Editing an antibody Fv against thiamine biosynthesis protein ThiS

The target was thiamine biosynthesis protein ThiS: MSTIEINFNSQPTSVPAGTTLLEIIAGHIGKELTEAGQAVDGSKLGLAAAVNGAVVPRSGWAARELGEGHSVELVTAAQGG

The starting Fv, with its heavy chain (HC) and light chain (LC) each numbered sequentially, was: VH: QVQLQESGPGLVKPSETLSLTCTVSGFSISGKFVHWVRQAPGKGLEWLGVIYYKGLTNYNTPFTSRLTISVDTSKNQFSLKLSSVTAADTAVYYCARLPGPDKDHWGQGTLVTVSS VL: EIVLTQSPDFQSVTPKEKVTITCRASQSVDDDLHWYQQKPDQSPKLLIKHASTLASGIPSRFSGSGSGTDFTLTINSLEAEDAATYYCQQDLLPPRTFGQGTKLEIK

Predicted starting complex, target first:
């Protein structure tokens, strides 16, 4: 029942405590992702993510637990990002 | 094997809340998403939103003020509520897993008519 | 929001003909463009995923091509059962969007 508030793409967003960056991204795009940040359906994801102004590499998404007041930015990266 | 099935009242009065349930069977909902899509009679498909099994949602912009999608993991059920409905909300409502690892899965759809 | 525009809106077709339906995206969707078939009173059915990959159980007369903004669904030898409405759908960026649909009827 515990929730935290983050800013996702500059919008206040309530999420369960313990939510990872991987889960935020998966929930936003509505696609199942592996722990390596790759789409299970084979989609080539052109996405980049930052938490509190620092880019988080795709391989780090599953390990990045979000906290109260964190700022999360998700952007469509040009190919190769 | 994998099934999604929509249920709920087929007739809703204007200004009231449309409420539907999507019951899922044949797979574990852990790590999974359910999408809601509707189709007005004679019209095209319109994506309403998506929910992750932990309750994270993303709604299509026109619906953000009226739409609530939720999940009850103990029942393998997802719910949709759309408040303040008008005749424009008359549609067939689908829940779906889009796309899954092998193929997509759609419920059979349920018609909701908004009429006085 | 990524807008998908299909052409034509409607086509009356003869069995055995080759049929081509196009979908143009307002911005690149890479290959995250999918094709669905919908018959009256039925749920949509996935035909083609990721622009060109035939979905499981779909007859080989269906094929898809394209990337970026311009996509094509082809039915190489139309059968009577192919009378339906066809939709393209993108899932590169939310919100997921569908084309307006192309209705095929048998002549």
């Amino acid at each position: 029942m515990s929730t935290i508030e983050i800013n996702f793409n500059s919008q206040p967003t309530s999420v369960p405590a313990g939510t990872t960056l991987l889960e935020i991204i998966a929930g936003h795009i509505g696609k199942e992702l592996t722990e390596a940040g790759q789409a299970v359906d084979g989609s080539k994801l052109g996405l980049a993510a930052a938490v509190n102004g620092a880019v988080v590499p795709r391989s780090g998404w599953a390990a990045r637990e979000l906290g109260e007041g964190h700022s999360v930015e998700l952007v469509t990266a040009a190919q190769g990002g | 094997q994998v099934q999604l099935q929509e249920s709920g009242p087929g007739l809703v009065k204007p200004s009231e809340t449309l409420s539907l349930t999507c019951t899922v069977s044949g797979f574990s909902i852990s790590g999974k998403f359910v999408h809601w899509v509707r189709q007005a009679p004679g019209k095209g498909l319109e994506w309403l939103g998506v929910i992750y099994y932990k309750g994270l949602t993303n709604y299509n912009t026109p619906f953000t003020s009226r739409l609530t999608i939720s999940v009850d993991t103990s029942k393998n059920q997802f719910s949709l509520k759309l408040s303040s409905v008008t005749a424009a909300d008359t549609a067939v409502y689908y829940c779906a897993r889009l796309p899954g690892p092998d193929k997509d899965h759609w419920g059979q759809g349920t018609l909701v008519t908004v009429s006085s | 929001e990524i807008v998908l525009t299909q052409s034509p809106d409607f086509q009356s077709v003869t069995p055995k003909e080759k049929v081509t339906i196009t979908c143009r995206a307002s911005q690149s969707v890479d290959d995250d463009l999918h094709w669905y078939q919908q018959k009256p009173d039925q749920s949509p059915k996935l035909l083609i995923k990721h622009a060109s990959t035939l979905a499981s159980g779909i007859p080989s007369r269906f094929s898809g091509s394209g990337s970026g903004t311009d996509f094509t669904l082809t039915i190489n030898s139309l059968e009577a059962e192919d009378a339906a409405t066809y939709y393209c759908q993108q899932d590169l960026l939310p919100p997921r969007t569908f084309g307006q649909g192309t209705k095929l009827e048998i002549k």

The structures and binding outcomes described here were all computed, and none was measured experimentally.

The first trial made the edit HC Y52N, replacing a CDR-H2 tyrosine that lay against target E23. Following this edit, the complex showed improved predicted binding, and the variant became the reference, the best design so far and the basis for further edits. The asparagine had no persistent contact, but the backbone of HC F33 gained a hydrogen bond to target E32. Removing the ring may have let the neighbouring loop settle.

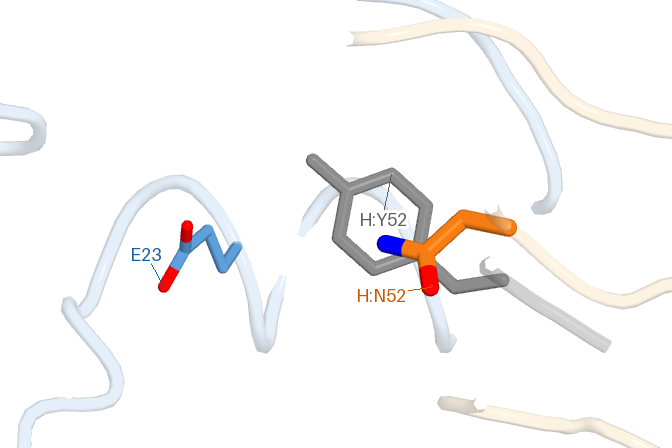
HC Y52N beside target E23, with the old side chain gray, the new one orange and the target blue. These views use one predicted model apiece and draw its polar contacts as dashes; the description keeps to bonds found in a majority of the models.

Trial 2 made HC K32A/P99G. The lysine had grazed target E32, and the CDR-H3 proline had rested on target D41. The variant was predicted to bind more tightly than the reference, and both edits were kept. The alanine still brushed target E32, while the glycine only skimmed target V40 and D41. No new contact explained the gain, and neither edit could be credited alone.

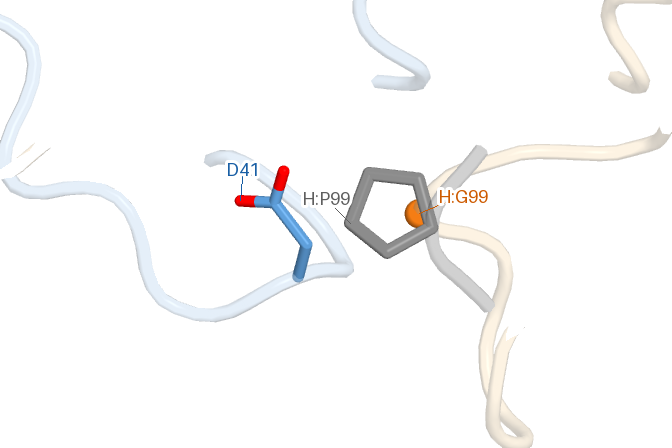
HC P99G beside target D41.

Trial 3 made LC D91S in CDR-L3. The aspartate had held target K31 through packing, a salt bridge and a backbone hydrogen bond, although it sat near the like charge of target D41. With serine, the modelled interaction was disfavoured, and the reference stood. Of those contacts, only the backbone bond survived. Pairing with the lysine was apparently worth more than relief from repulsion.

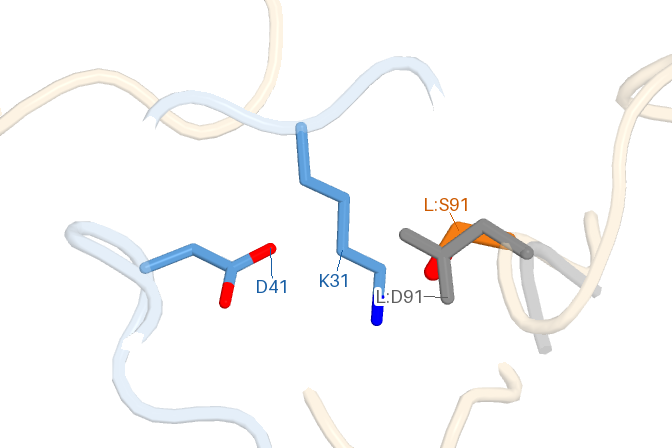
LC D91S with target K31 and D41.

Trial 4 made HC A32K/L56I/G99F. The CDR-H2 leucine had covered target V15, P16 and E23; the alanine had grazed target E32, and the glycine target V40 and D41. Incorporating these edits reduced predicted affinity, so they were dropped. The isoleucine retained only target E23, the phenylalanine met target D41, and the lysine added nothing. Restoring bulk at the two trimmed positions may have undone the earlier gain.

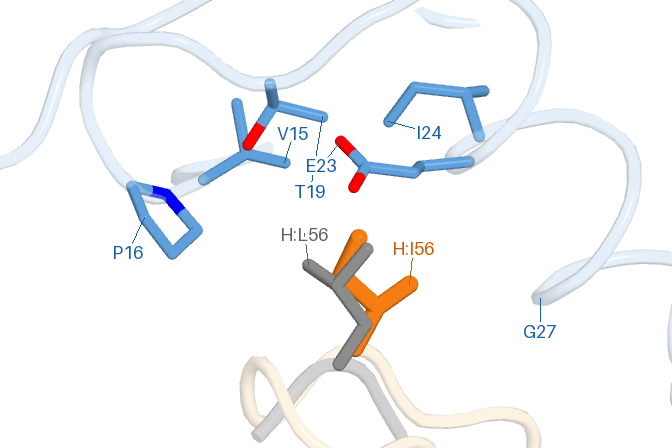
HC L56I with target V15, P16, T19, E23, I24 and G27.

Trial 5 made HC Y53H, at a tyrosine in glancing contact with target E23. The complex was expected to form about as readily as before, and the reference stayed. The histidine found no lasting partner, although HC H35 and HC V50 gained contacts with target G30. The tyrosine seemed to contribute little.

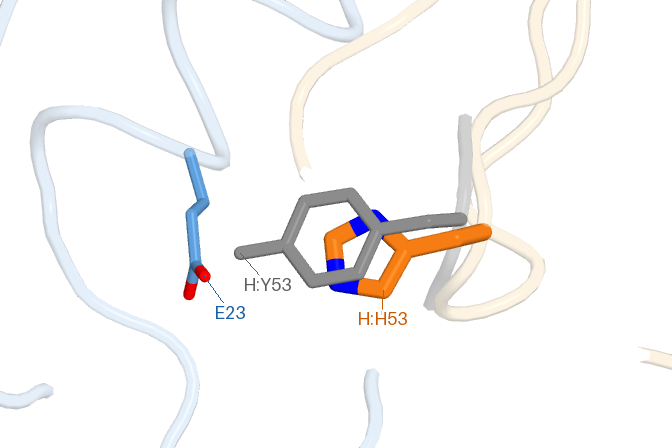
HC Y53H beside target E23.

Trial 6 made HC K54R/LC D91S, changing the salt-bridge partners of target E23 and K31, respectively. Following these edits, predicted binding was greatly impaired, and neither was kept. The arginine preserved its bridge and reached the backbone of target A17, but the serine lost even the backbone bond to target K31. Since LC D91S alone had cost less, the larger arginine may have compounded the damage by shifting the fit.

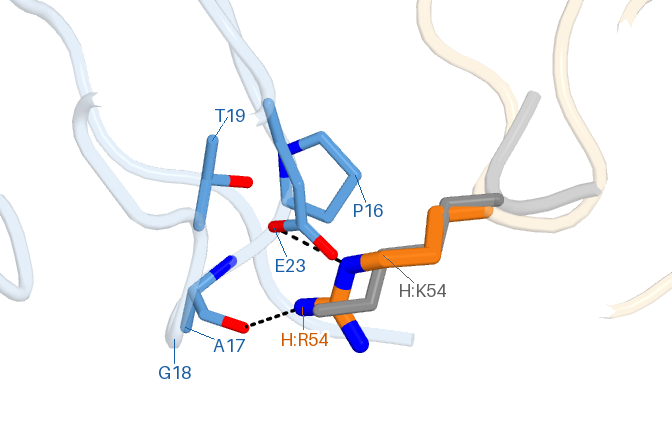
HC K54R with target P16, A17, G18, T19 and E23.

Trial 7 made HC F33Y/LC D30N/LC D91E. The CDR-H1 phenylalanine had spanned target A26, G27 and G30 to E32; LC D30 had lacked a stable partner, and LC D91 had held target K31. The variant was predicted to bind far less tightly than the reference and was discarded. The tyrosine hydrogen-bonded to the backbone of target G27 but left G30 and K31, and the asparagine brushed target A78 and Q79. The glutamate lost target K31 while remaining near D41, suggesting that side-chain length mattered as well as charge.

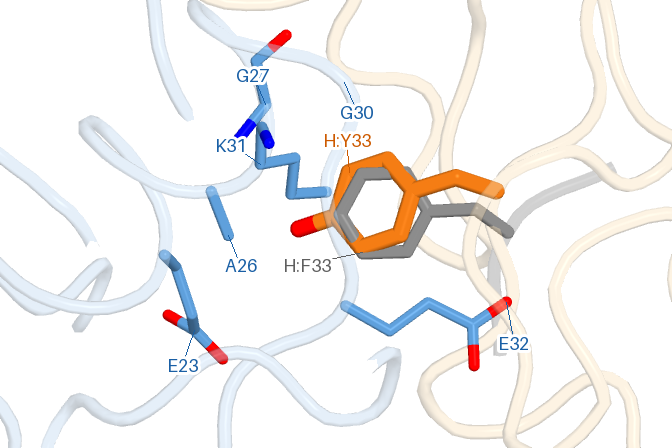
HC F33Y with target E23, A26, G27, G30, K31 and E32.

Trial 8 made HC G100R/LC D91S. The CDR-H3 glycine had skimmed target E32 and V40, and the aspartate had paired with target K31. Under these edits, the computed interaction was disfavoured, leaving the reference in place. The arginine formed a salt bridge with target E32, but this apparently could not make up for the bridge lost at target K31.

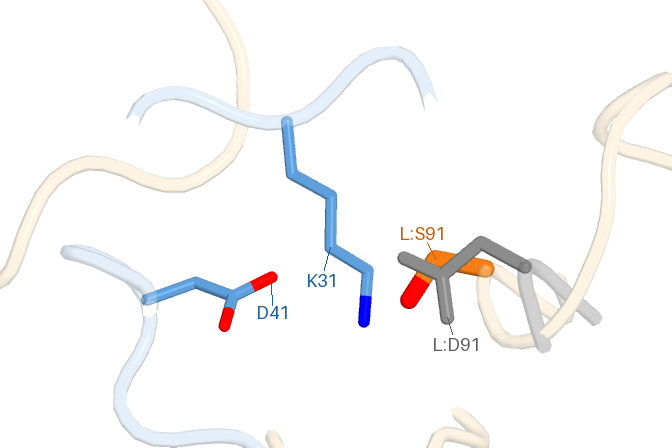
LC D91S with target K31 and D41.

Trial 9 made LC L92T/R96A in CDR-L3. The leucine had made no regular contact, whereas the arginine had hydrogen-bonded to the backbone of target G30. Incorporating the pair lowered predicted affinity, and it was set aside. The threonine grazed target K31, the alanine engaged nothing, and LC D91 lost its packing against target K31. Removing a partner of target G30 without a substitute was a plausible cause.

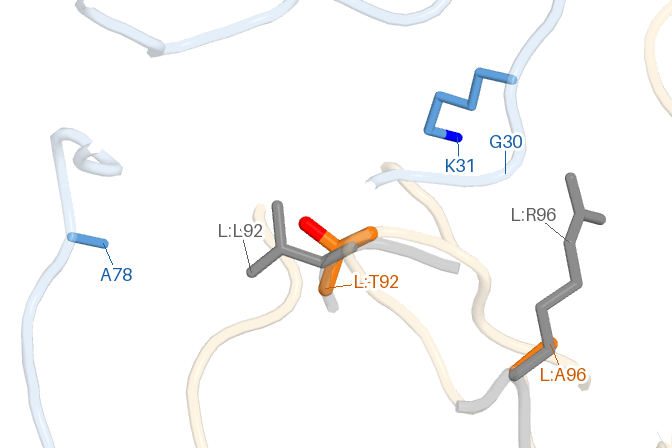
LC L92T/R96A with target G30, K31 and A78.

Trial 10 made HC A32N/LC S28V. The alanine had lightly touched target E32, and the CDR-L1 serine had no consistent contact. The complex was expected to form far less readily, and both edits were rejected. Neither new residue engaged the target, yet target E32 lost both its hydrogen bond to the HC F33 backbone and its salt bridge with HC R97. The harm was probably indirect, perhaps through a change in the shape of CDR-H1.

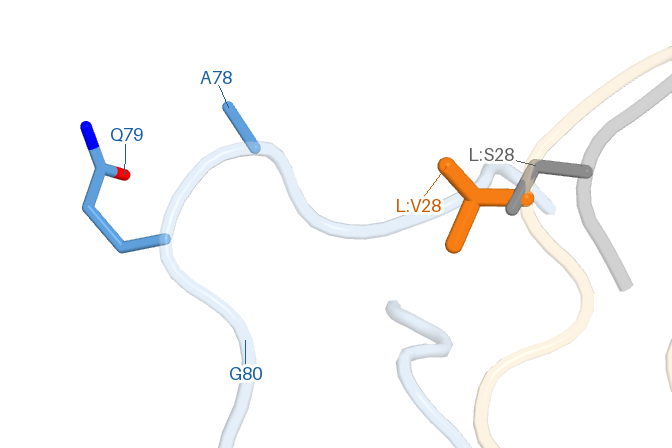
LC S28V with target A78, Q79 and G80.

Trial 11 made HC H35Y/V50Q/K54H. The histidine had brushed target G30, the valine target G27 and G30, and the lysine had paired with target E23. Afterwards, the complex showed severely impaired binding in the prediction, and the reference held. The tyrosine and glutamine hydrogen-bonded to the target backbone at G30 and G27, respectively, but HC H54 made no salt bridge. The lost charge pair, or crowding by the larger residues, may have outweighed the new bonds.

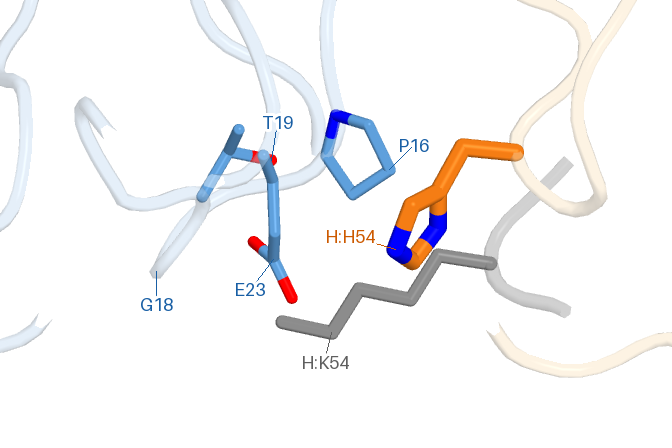
HC K54H with target P16, G18, T19 and E23.

Trial 12 made HC G99L/LC R96F. The glycine had skimmed target V40 and D41, and the arginine had bonded to the backbone of target G30. This variant was computed to bind less tightly than the reference and was not retained. The leucine lay against target E32 and the phenylalanine against target G30. Either the lost hydrogen bond or hydrophobic bulk beside an acid could have been responsible.

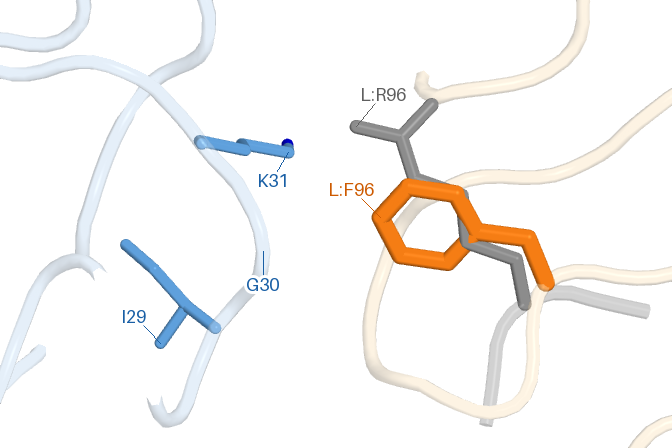
LC R96F with target I29, G30 and K31.

Trial 13 made HC S30I/Y53H/L56I. The serine had lacked a stable contact, the tyrosine had grazed target E23, and the leucine had covered target V15, P16 and E23. With these edits, the modelled interaction was favoured, and all three entered the reference. Of the new residues, only HC I56 held a contact, with target E23, while HC H35 replaced HC F33 in packing against target G30. These contacts did not explain the gain.

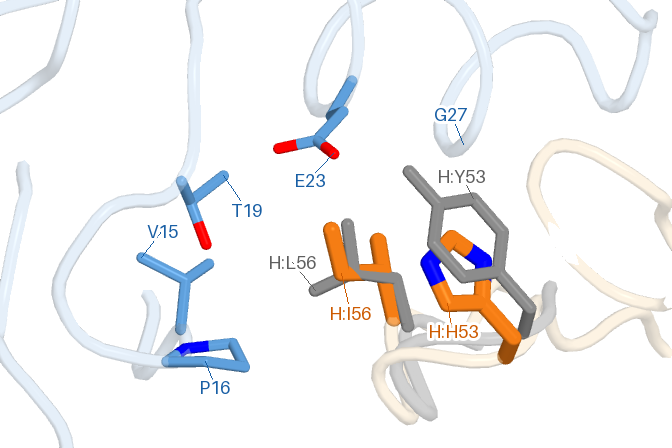
HC Y53H/L56I with target V15, P16, T19, E23 and G27.

Trial 14 made HC F33A/LC R96F. The phenylalanine had lain across target A26, G27, K31 and E32, and the arginine had bonded to the backbone of target G30. Incorporating both raised predicted affinity, and they were carried forward. HC A33 kept the backbone bond to target E32, LC F96 and HC V50 pressed against target G30, and HC N52 and HC H53 engaged target E23, although target K31 lost some contacts. Removing one ring may have made room for the other. LC R96F had fared differently in trial 12, so the accompanying changes evidently mattered.

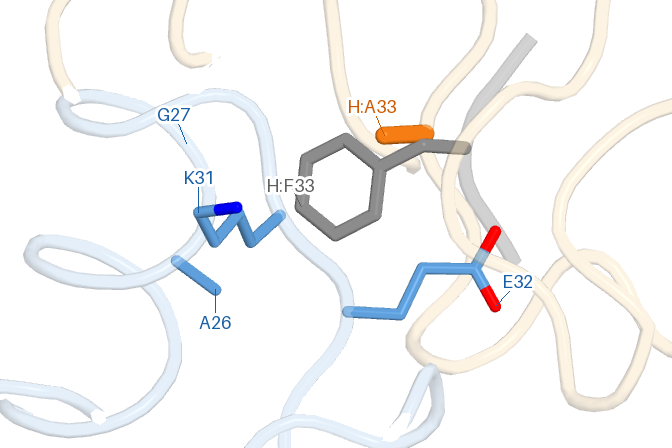
HC F33A with target A26, G27, K31 and E32.

Trial 15 made LC D32K/H50Y. The aspartate had brushed target S43 and K44; the CDR-L2 histidine had rested on target G42 and S43, hydrogen-bonding to the latter. The complex was predicted to form less readily, and the edits were dropped. The lysine found no partner, the tyrosine moved to target D41, and the HC A33 backbone bond to target E32 disappeared. Lost hydrogen bonds and a positive charge near target lysines were both plausible costs.

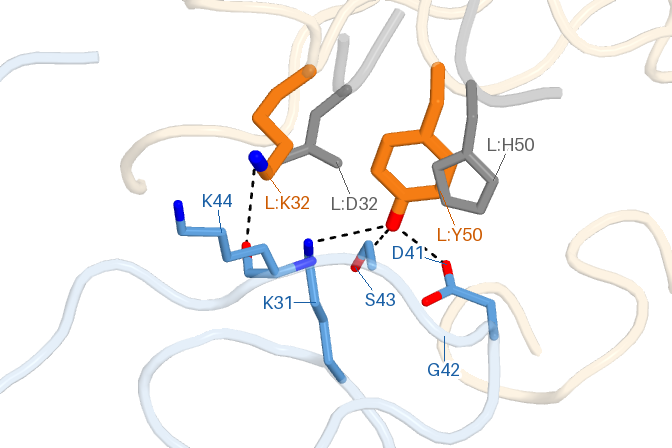
LC D32K/H50Y with target K31, D41, G42, S43 and K44.

The best design overall came from trial 14 and carried HC S30I/K32A/F33A/Y52N/Y53H/L56I/P99G with LC R96F. It was predicted to bind far better than the start, and its interface was modelled with confidence.

Its sequence was: VH: QVQLQESGPGLVKPSETLSLTCTVSGFSIIGAAVHWVRQAPGKGLEWLGVINHKGITNYNTPFTSRLTISVDTSKNQFSLKLSSVTAADTAVYYCARLGGPDKDHWGQGTLVTVSS VL: EIVLTQSPDFQSVTPKEKVTITCRASQSVDDDLHWYQQKPDQSPKLLIKHASTLASGIPSRFSGSGSGTDFTLTINSLEAEDAATYYCQQDLLPPFTFGQGTKLEIK

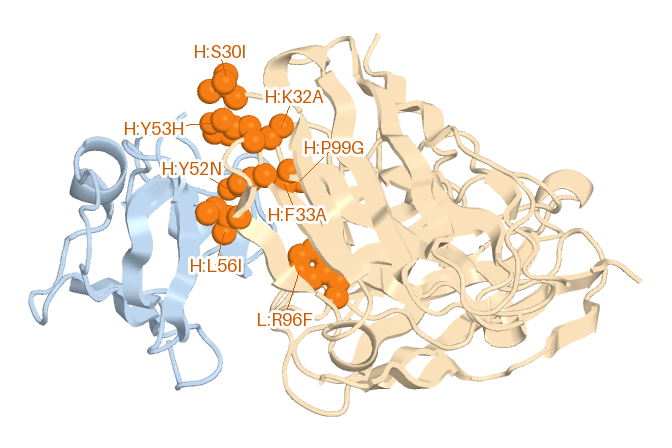
The final complex, with the target pale blue, the binder pale orange and the side chains that differ from the start as orange spheres.

The predictions favoured a binder that paired with the target's exposed charges: lysine at HC 54 for target E23, arginine at HC 97 for target E32, and aspartate at LC 91 for target K31. In the final model, HC K103 also paired with target D41. Exposed target backbone suited both packing and hydrogen bonding, with HC H35, HC V50 and LC F96 around target G30, and HC N58 bonded to target H28. Hydrophobic HC I56 covered target V15, I24 and G27, while LC H50 supplied a polar partner for target S43.

The predictions also favoured small residues at HC 32, 33, 52 and 99, although only the edit at HC 52 was tested alone. They argued against replacing LC D91 and, on the evidence of combined edits, against bulk at HC 99, alanine at LC 96 and disturbing the partners of target E32. New contacts did not rescue predicted binding in any variant that gave up the salt bridge from HC 54, HC 97 or LC 91.